Interviewer: The target is an exonuclease domain-containing protein from Gammaproteobacteria.

Target sequence: MRKHPCPAIIDIEASGFGAHSYPIEIGAVNARGDRYCALIQPQPDWTHWSEQAQRIHGIARELALNSGKPARQVCAELNQFLGAITCYSDAWTHDSPWLTRLFFAGRTNPSFHLSPIELIASEDQLLCWDETKQRLQQQLAIRRHRASGDAYLIQQTYLATRQLANCPTKVAERRAAGKGL

Starting antibody Fv, with heavy (HC) and light (LC) chains each numbered sequentially: VH: EVQLLESGGGLVQPGGSLRLSCAASGFTFSSREMSWVRQAPGKGLEWVSSISPSGGSTYYADSVKGRFTISRDNSKNTLYLQMNSLRAEDTAVYYCARHFGYKLESPKGLDVWGQGTTVTVSS VL: QAVLTQPASLSASPGASASLTCTLRSGLIVQFLIIYWYQQKPGSPPQYLLRYNTDAHKQQGSGVPSRFSGSKDASANAGILLISGLQSEDEADYYCMIIDFDILVFGGGTKLTVL

A model of the two together, with the target as the first chain:
Amino acid sequence: MRKHPCPAIIDIEASGFGAHSYPIEIGAVNARGDRYCALIQPQPDWTHWSEQAQRIHGIARELALNSGKPARQVCAELNQFLGAITCYSDAWTHDSPWLTRLFFAGRTNPSFHLSPIELIASEDQLLCWDETKQRLQQQLAIRRHRASGDAYLIQQTYLATRQLANCPTKVAERRAAGKGL
Amino acid sequence: EVQLLESGGGLVQPGGSLRLSCAASGFTFSSREMSWVRQAPGKGLEWVSSISPSGGSTYYADSVKGRFTISRDNSKNTLYLQMNSLRAEDTAVYYCARHFGYKLESPKGLDVWGQGTTVTVSS
Amino acid sequence: QAVLTQPASLSASPGASASLTCTLRSGLIVQFLIIYWYQQKPGSPPQYLLRYNTDAHKQQGSGVPSRFSGSKDASANAGILLISGLQSEDEADYYCMIIDFDILVFGGGTKLTVL
């Protein structure tokens, strides 16, 4: 528990939101900082598509169809990359069902569990989370809404907010200013 | 001392309308997502609707979508369920329920339940 | 095709253990879900018992005895509520629940009888 200094992270880009949406890109960062990224070839019955989502993540459906990896291959690569650990997400409500669709389509049993990152982040970390994530995105020149870069950003946000939470003066200043509420 | 108290249940004819209220006390109402869950006589639990802390996002079970409207008044610490076009299958005890706080628990689980109010739809 | 399947009833003796299963339908994967458990006694509202994701990410409800515990059986695609040292007050209906996107889904419930 206390010896888990660097969480493994998953982030997913999808066809859109809603019950018919599906994953199109998955990114992961392990506890060592290694990165995994894959574009996922949609199944034949995965026909949902949001033009608004495409404008955000920049992935055309045609690109996923033509250049994506088969779901089974992505599932096998994820299991090998992550192993038998708990992986974390900052959007668990959506990443959980998207990951489920991937592994069901891939007919593969996952080696890992998925948990909301909120379960390991302190209240003080959550209060400064959004501001820290925005700052780090700019400092690291991370292009948002691509899964591998977003997974790395989430991991770095966790580590940076943990460092800030260990500085009581900075936390007190933020609470007094109402930031991160 | 957290309390949720439902009211507004009763007997109504098919096609009628009814408005349920849930008075909340003992916690910061505006910080918590809230739900309605119902239980038909002798049956299990069925989630009906949820509403975000601010009231900006609402979610409905397919069985009630288009007929029921969830709302909240954070200045009065009150949750509402407007039920229109009622059907016999809407007959149930309706529970008001509070979701866990995001910072203490996994999102979206229910931690506190009211005593329920009975809605009977019968001709 | 129910999303969550629970046996309708289960009986066990005082002092024994009861294992209540909550099986997910095909197309759901228990490793990616948090399983919530609720107890309901006759004439009363449901009460939160516990939630289980992993042994590192589980939480017992306030005042819930430690003889209640959660686990998962990945090969059966199921959540499990274990009640050890059964007492007469454990006689109740037990519901599992999951969250799928923005909706909550309950199992049909198991009536536990302590004989």

Designer: All structures and binding outcomes here are computed by a model rather than measured.

Interviewer: The first step changes HC Y to N at position 102 and LC F to H at position 101. What happens?

Designer: HC Y102 rests against target E118, and LC F101 against target H94, P97, W98 and R101. The pair is predicted to impair binding. The binder shifts pose: HC N102 meets target L126, while LC H101 touches target G18 and hydrogen-bonds to the F17 backbone. Polar histidine may suit the original ring-rich patch less well.

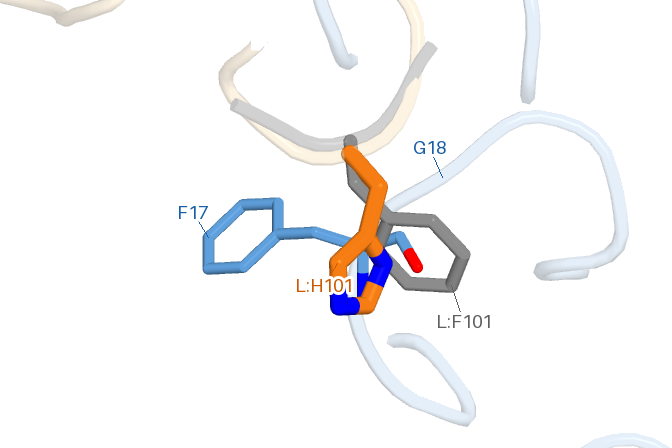
LC F to H at position 101 near target F17 and G18, with the old binder overlaid on the new pose (old side chain gray, new orange, target blue). These views use one predicted model apiece and draw its polar contacts as dashes; the text counts only contacts that most of the models share.

Interviewer: What about LC Q to H at position 31 and F to G at position 101?

Designer: LC Q31 touches target P110 and H113 and shares a backbone hydrogen bond with L114; LC F101 covers the target's P97 patch. This variant comes out far behind in the prediction, with no reliable placement. Glycine removes the ring and loosens the loop, though either mutation could contribute.

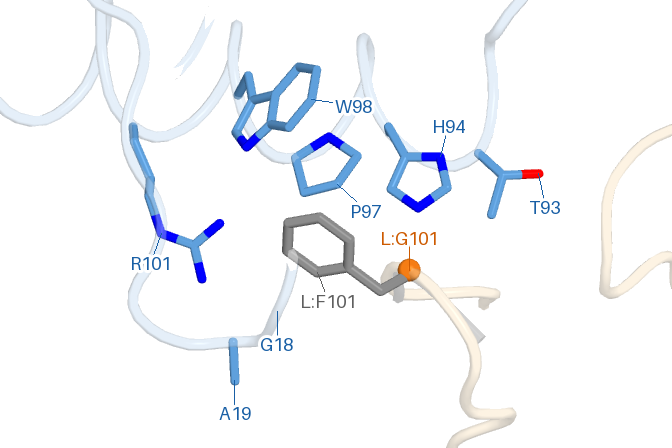
LC F to G at position 101, overlaid on the parent's pose near target H94, P97 and W98.

Interviewer: And HC K to W at position 103 with LC F to T at position 101?

Designer: HC K103 forms a salt bridge with target E123 and touches L126; LC F101 lies against target P97 and W98. Predicted binding is impaired. HC W103 reaches target L126, W129 and D130, but LC T101 only grazes target T93 and P97. New hydrogen bonds from HC E105 and S106 apparently cannot offset the lost LC packing.

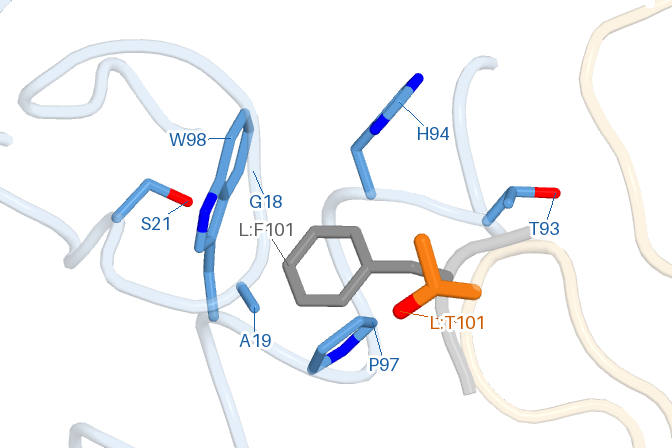
LC F to T at position 101 near target T93, P97 and W98.

Interviewer: Next come HC S to F at position 106, HC K to Y at position 108 and LC T to L at position 54.

Designer: HC S106 has no stable partner, HC K108 brushes target T93, and LC T54 touches target H113. The step is predicted to impair binding greatly. No dependable pose emerges, so contacts cannot explain it; two added rings might distort HC CDR3.

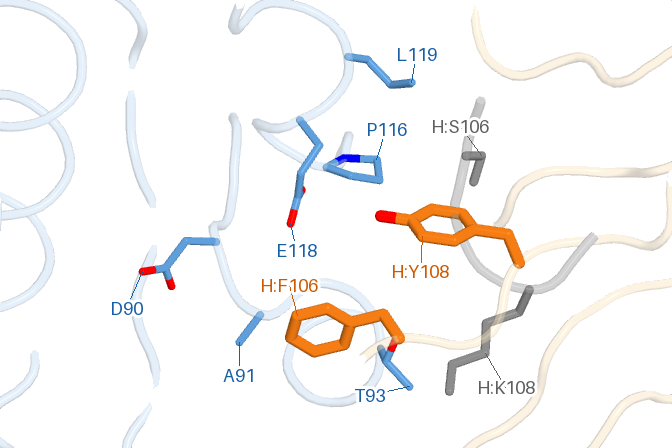
HC S to F at position 106 and K to Y at position 108, overlaid on the parent's pose near target T93, P116 and E118.

Interviewer: How do HC K to R at position 103 and LC F to P at position 101 fare?

Designer: These replace the lysine paired with target E123 and the ring on the target's P97 patch. The variant falls behind in the prediction. HC R103 keeps target L126 and bridges to D130, while LC P101 retains only target P97. Proline probably covers too little surface.

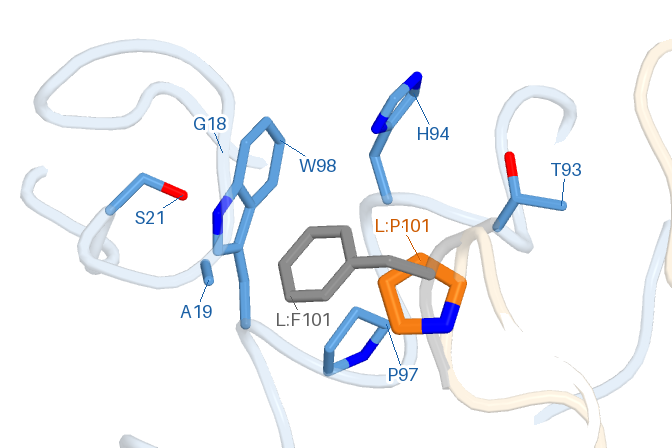
LC F to P at position 101 near target H94, P97 and W98.

Interviewer: What of HC S to G at position 106 with LC F to R at position 32?

Designer: HC S106 lacks a lasting contact. LC F32, in CDR1, nestles among target L99, T100, F103, P110 and F112, its backbone hydrogen-bonded to S96. The prediction puts this variant far behind, without a trustworthy pose. Burying a charge in that hydrophobic pocket is likely costly.

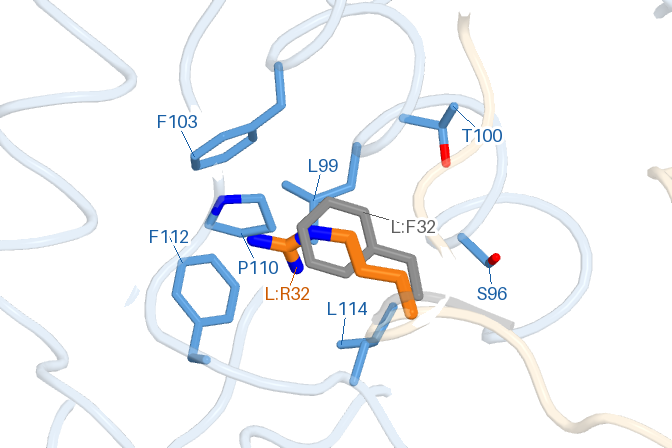
LC F to R at position 32, overlaid on the parent's pose near target L99, F103 and F112.

Interviewer: Now HC Y to N at position 102, with LC S to F at position 26 and I to H at position 29?

Designer: HC Y102 touches target E118, LC S26 skims target F104, and LC I29 contacts target T100, F103 and P110. Predicted binding is about unchanged, so the parent stays. HC N102 and LC F26 find no regular partner, while LC H29 keeps target F103 and P110. HC Y102 looks dispensable, which points toward LC position 101 as the first step's problem.

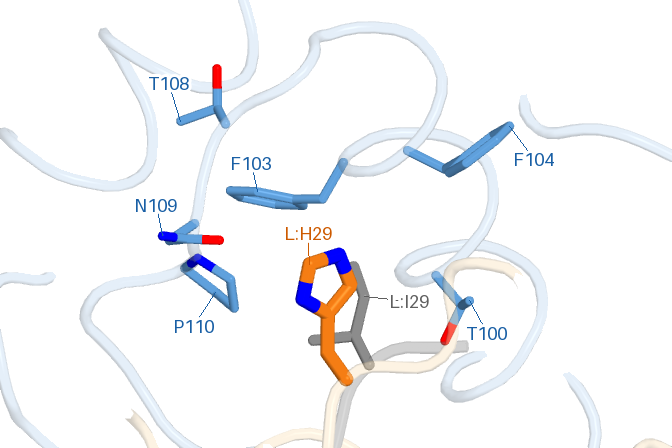
LC I to H at position 29 near target T100, F103 and P110.

Interviewer: And HC K to N at position 103, with LC I to Y at position 99 and F to M at position 101?

Designer: HC K103 pairs with target E123, LC I99 grazes target W92, and LC F101 spans the target's P97 patch. Together the mutations are predicted to impair binding. HC N103 hardly reaches the target, LC Y99 meets target T93, and LC M101 touches target A19 and P97. Flexible methionine, though hydrophobic, may be a poor substitute for a flat ring.

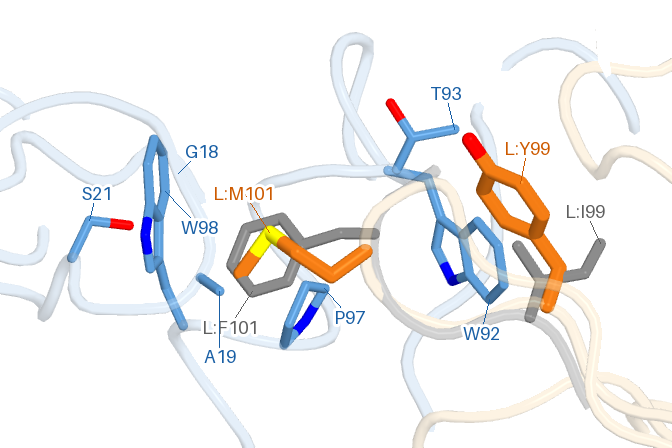
LC I to Y at position 99 and F to M at position 101 near target A19, T93 and P97.

Interviewer: Consider three LC mutations: S to I at position 26, I to L at position 29 and I to W at position 34.

Designer: LC S26 brushes target F104, LC I29 touches target T100, F103 and P110, and LC I34 meets target W92 and P116. This set lands far behind in the prediction. LC I26 packs against target F104 and LC W34 adds target L119, but LC L29 loses target F103, and LC Q31 its bond to target L114. Bulky tryptophan may displace CDR1, though no mutation is isolated.

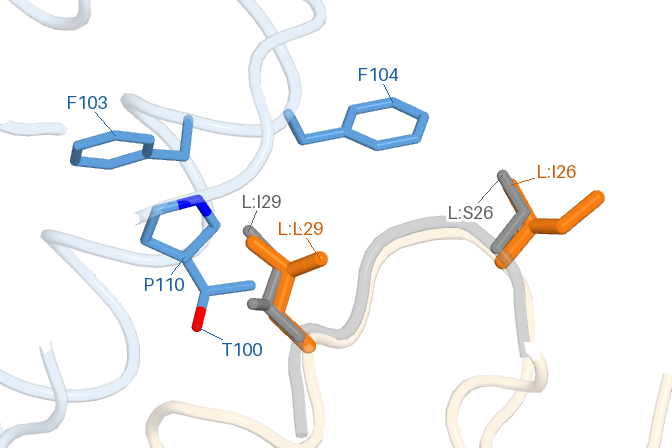
LC S to I at position 26 and I to L at position 29 near target T100, F103, F104 and P110.

Interviewer: What about LC H to I at position 57 and F to A at position 101?

Designer: LC H57, in CDR2, hydrogen-bonds to target Y88 and touches L119; LC F101 sits on the target's P97 patch. The step is predicted to impair binding. In an altered pose, LC I57 meets target W92, S96, L99 and L114, and LC A101 just reaches target G18. Losing both sets of contacts plausibly lets the binder slide.

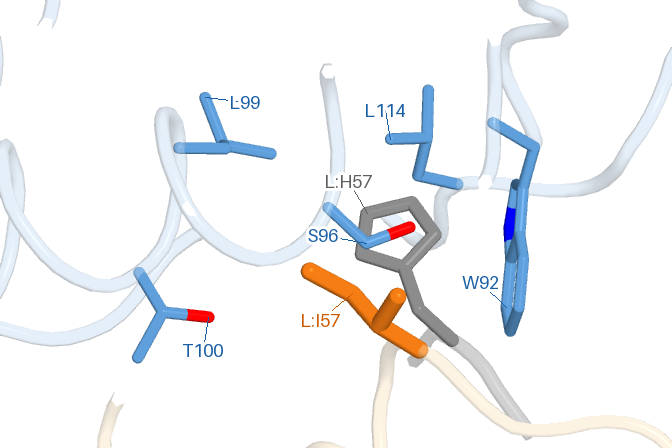
LC H to I at position 57 near target W92, L99 and L114, with the old binder overlaid on the new pose.

Interviewer: And HC K to L at position 103 with HC E to R at position 105?

Designer: HC K103 contacts target E123 and L126, while HC E105 has no consistent partner. The pair comes out ahead in the prediction and becomes the parent. HC L103 holds no stable contact, and HC R105 touches target A91. Those contacts explain little, though replacing a negative charge may help near the target's acidic D90 and E118.

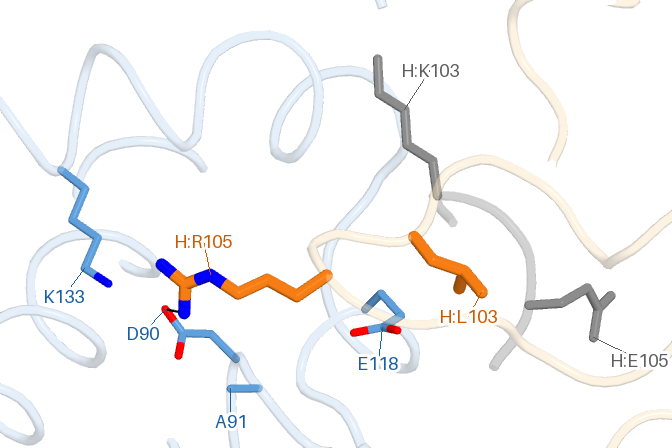
HC K to L at position 103 and E to R at position 105 near target D90, A91 and E118, with the old binder overlaid on the new pose.

Interviewer: From that parent, what of HC P to G at position 107, with LC L to V at position 28 and F to M at position 32?

Designer: HC P107 skims target T93, LC L28 skims target T100, and LC F32 fills the hydrophobic pocket. Predicted binding is greatly impaired. HC G107 and LC V28 make only glancing contacts. LC M32 keeps the bond to target S96 but loses T100 and F103, suggesting that it underfills the pocket.

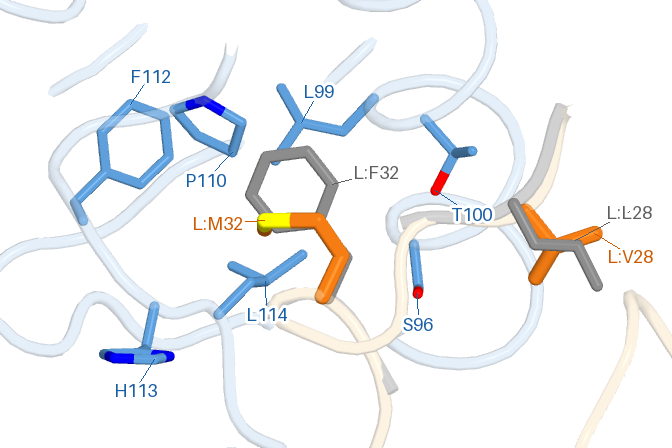
LC L to V at position 28 and F to M at position 32 near target L99, T100 and F112.

Interviewer: Next are HC Y to M at position 102, HC L to M at position 104 and LC H to S at position 57.

Designer: HC Y102 now grazes target E118, HC L104 touches target L126 and W129, and LC H57 contacts target Y88 and L119. The prediction is roughly level, and the parent stays. HC M102 packs against target E118, while HC M104 loses its partners. LC S57 keeps target L119 and hydrogen-bonds to S115, perhaps trading one polar contact for another.

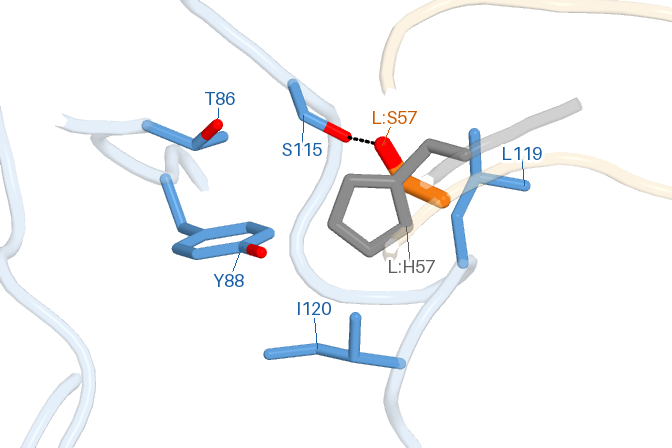
LC H to S at position 57 near target Y88, S115 and L119.

Interviewer: How about LC Q to V at position 31, T to I at position 54 and D to Y at position 100?

Designer: LC Q31 contacts target P110, H113 and the L114 backbone, LC T54 touches target H113, and LC D100 brushes target P97. The trio is predicted to improve binding and is carried forward. LC V31 keeps target P110 and H113 without the backbone bond, LC I54 adds target T86, and LC Y100 settles against target P97. Broader nonpolar packing probably helps, though the credit cannot be divided.

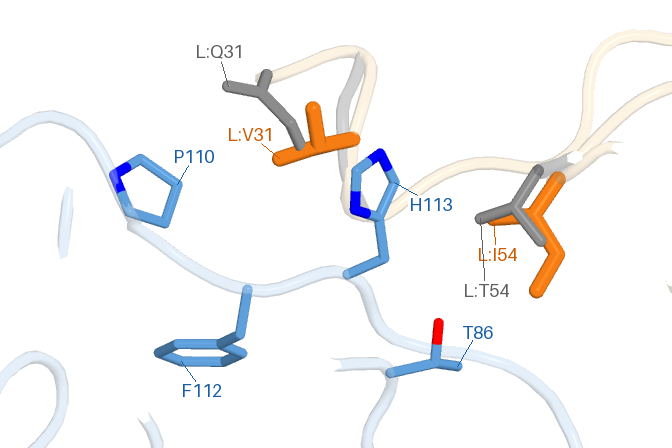
LC Q to V at position 31 and T to I at position 54 near target T86, P110 and H113.

Interviewer: And HC P to H at position 107 with LC F to E at position 32?

Designer: HC P107 has no persistent contact in this parent; LC F32 still occupies its pocket. The variant comes out far behind in the prediction. HC H107 gains a backbone hydrogen bond with target T93, but LC E32 retains only its bond to target S96. A carboxylate likely pays heavily for leaving water here.

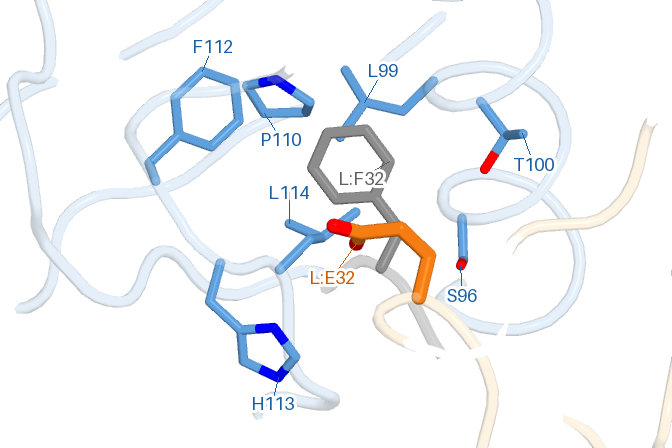
LC F to E at position 32 near target S96, L99 and F112.

Interviewer: What about HC P to L at position 107 with LC Y to F at position 100?

Designer: HC P107 lacks a firm partner, and LC Y100 lies on target P97. The pair is predicted to improve binding and becomes the parent. HC L107 reaches target L119, LC F100 keeps target P97, and HC R105 gains a salt bridge to target D130, although HC L104 loses target L126 and W129. Replacing rigid proline may let the loop resettle around a new hydrophobic contact.

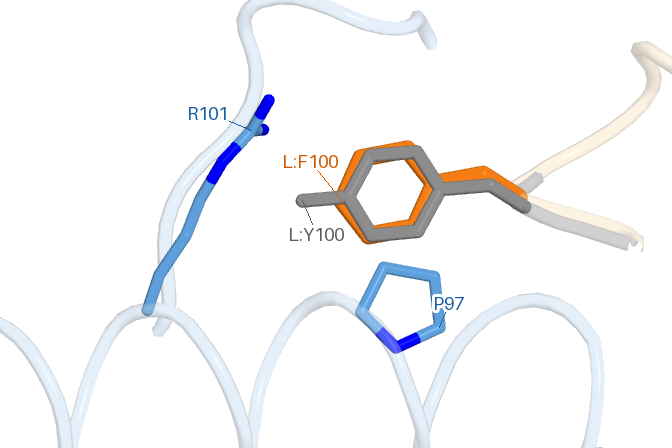
LC Y to F at position 100 near target P97 and R101.

Interviewer: Which design ranks best overall?

Designer: That one, which comes out far ahead of the start in the prediction, with a confidently modelled interface. It carries HC L103, R105 and L107, and LC V31, I54 and F100.

Final sequence: VH: EVQLLESGGGLVQPGGSLRLSCAASGFTFSSREMSWVRQAPGKGLEWVSSISPSGGSTYYADSVKGRFTISRDNSKNTLYLQMNSLRAEDTAVYYCARHFGYLLRSLKGLDVWGQGTTVTVSS VL: QAVLTQPASLSASPGASASLTCTLRSGLIVVFLIIYWYQQKPGSPPQYLLRYNIDAHKQQGSGVPSRFSGSKDASANAGILLISGLQSEDEADYYCMIIFFDILVFGGGTKLTVL

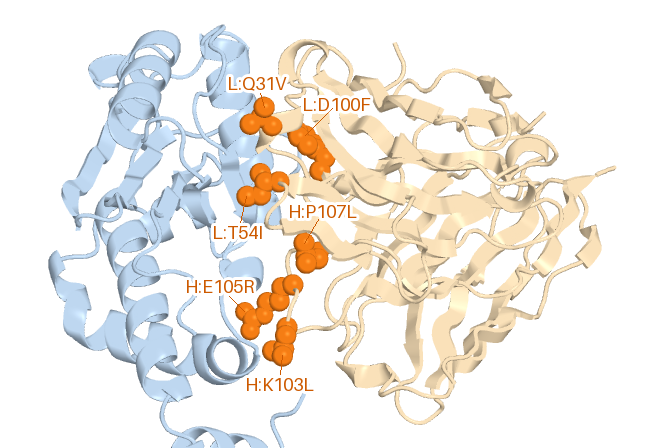
The final complex, with the target pale blue, the binder pale orange and side chains differing from the start as orange spheres.

Interviewer: So what does this target want from a binder?

Designer: The predictions favor two phenylalanine anchors: LC F32 in the pocket around target L99, F103 and F112, and LC F101 across target H94, P97, W98 and R101. Every variant replacing either falls behind, though always alongside other mutations.

Around them, the predictions favor nonpolar side chains: LC V31 and I54 by target H113, LC F100 on target P97, HC L103 by target L126 and L127, and HC L107 on target L119. They also favor a positive HC R105 near target D130, and accept histidine or serine as a hydrogen-bonding partner at LC position 57. They argue against charge or methionine at LC position 32, against giving up the phenyl ring at LC position 101 and, less certainly, against bulky aromatics at LC position 34 or HC positions 106 and 108.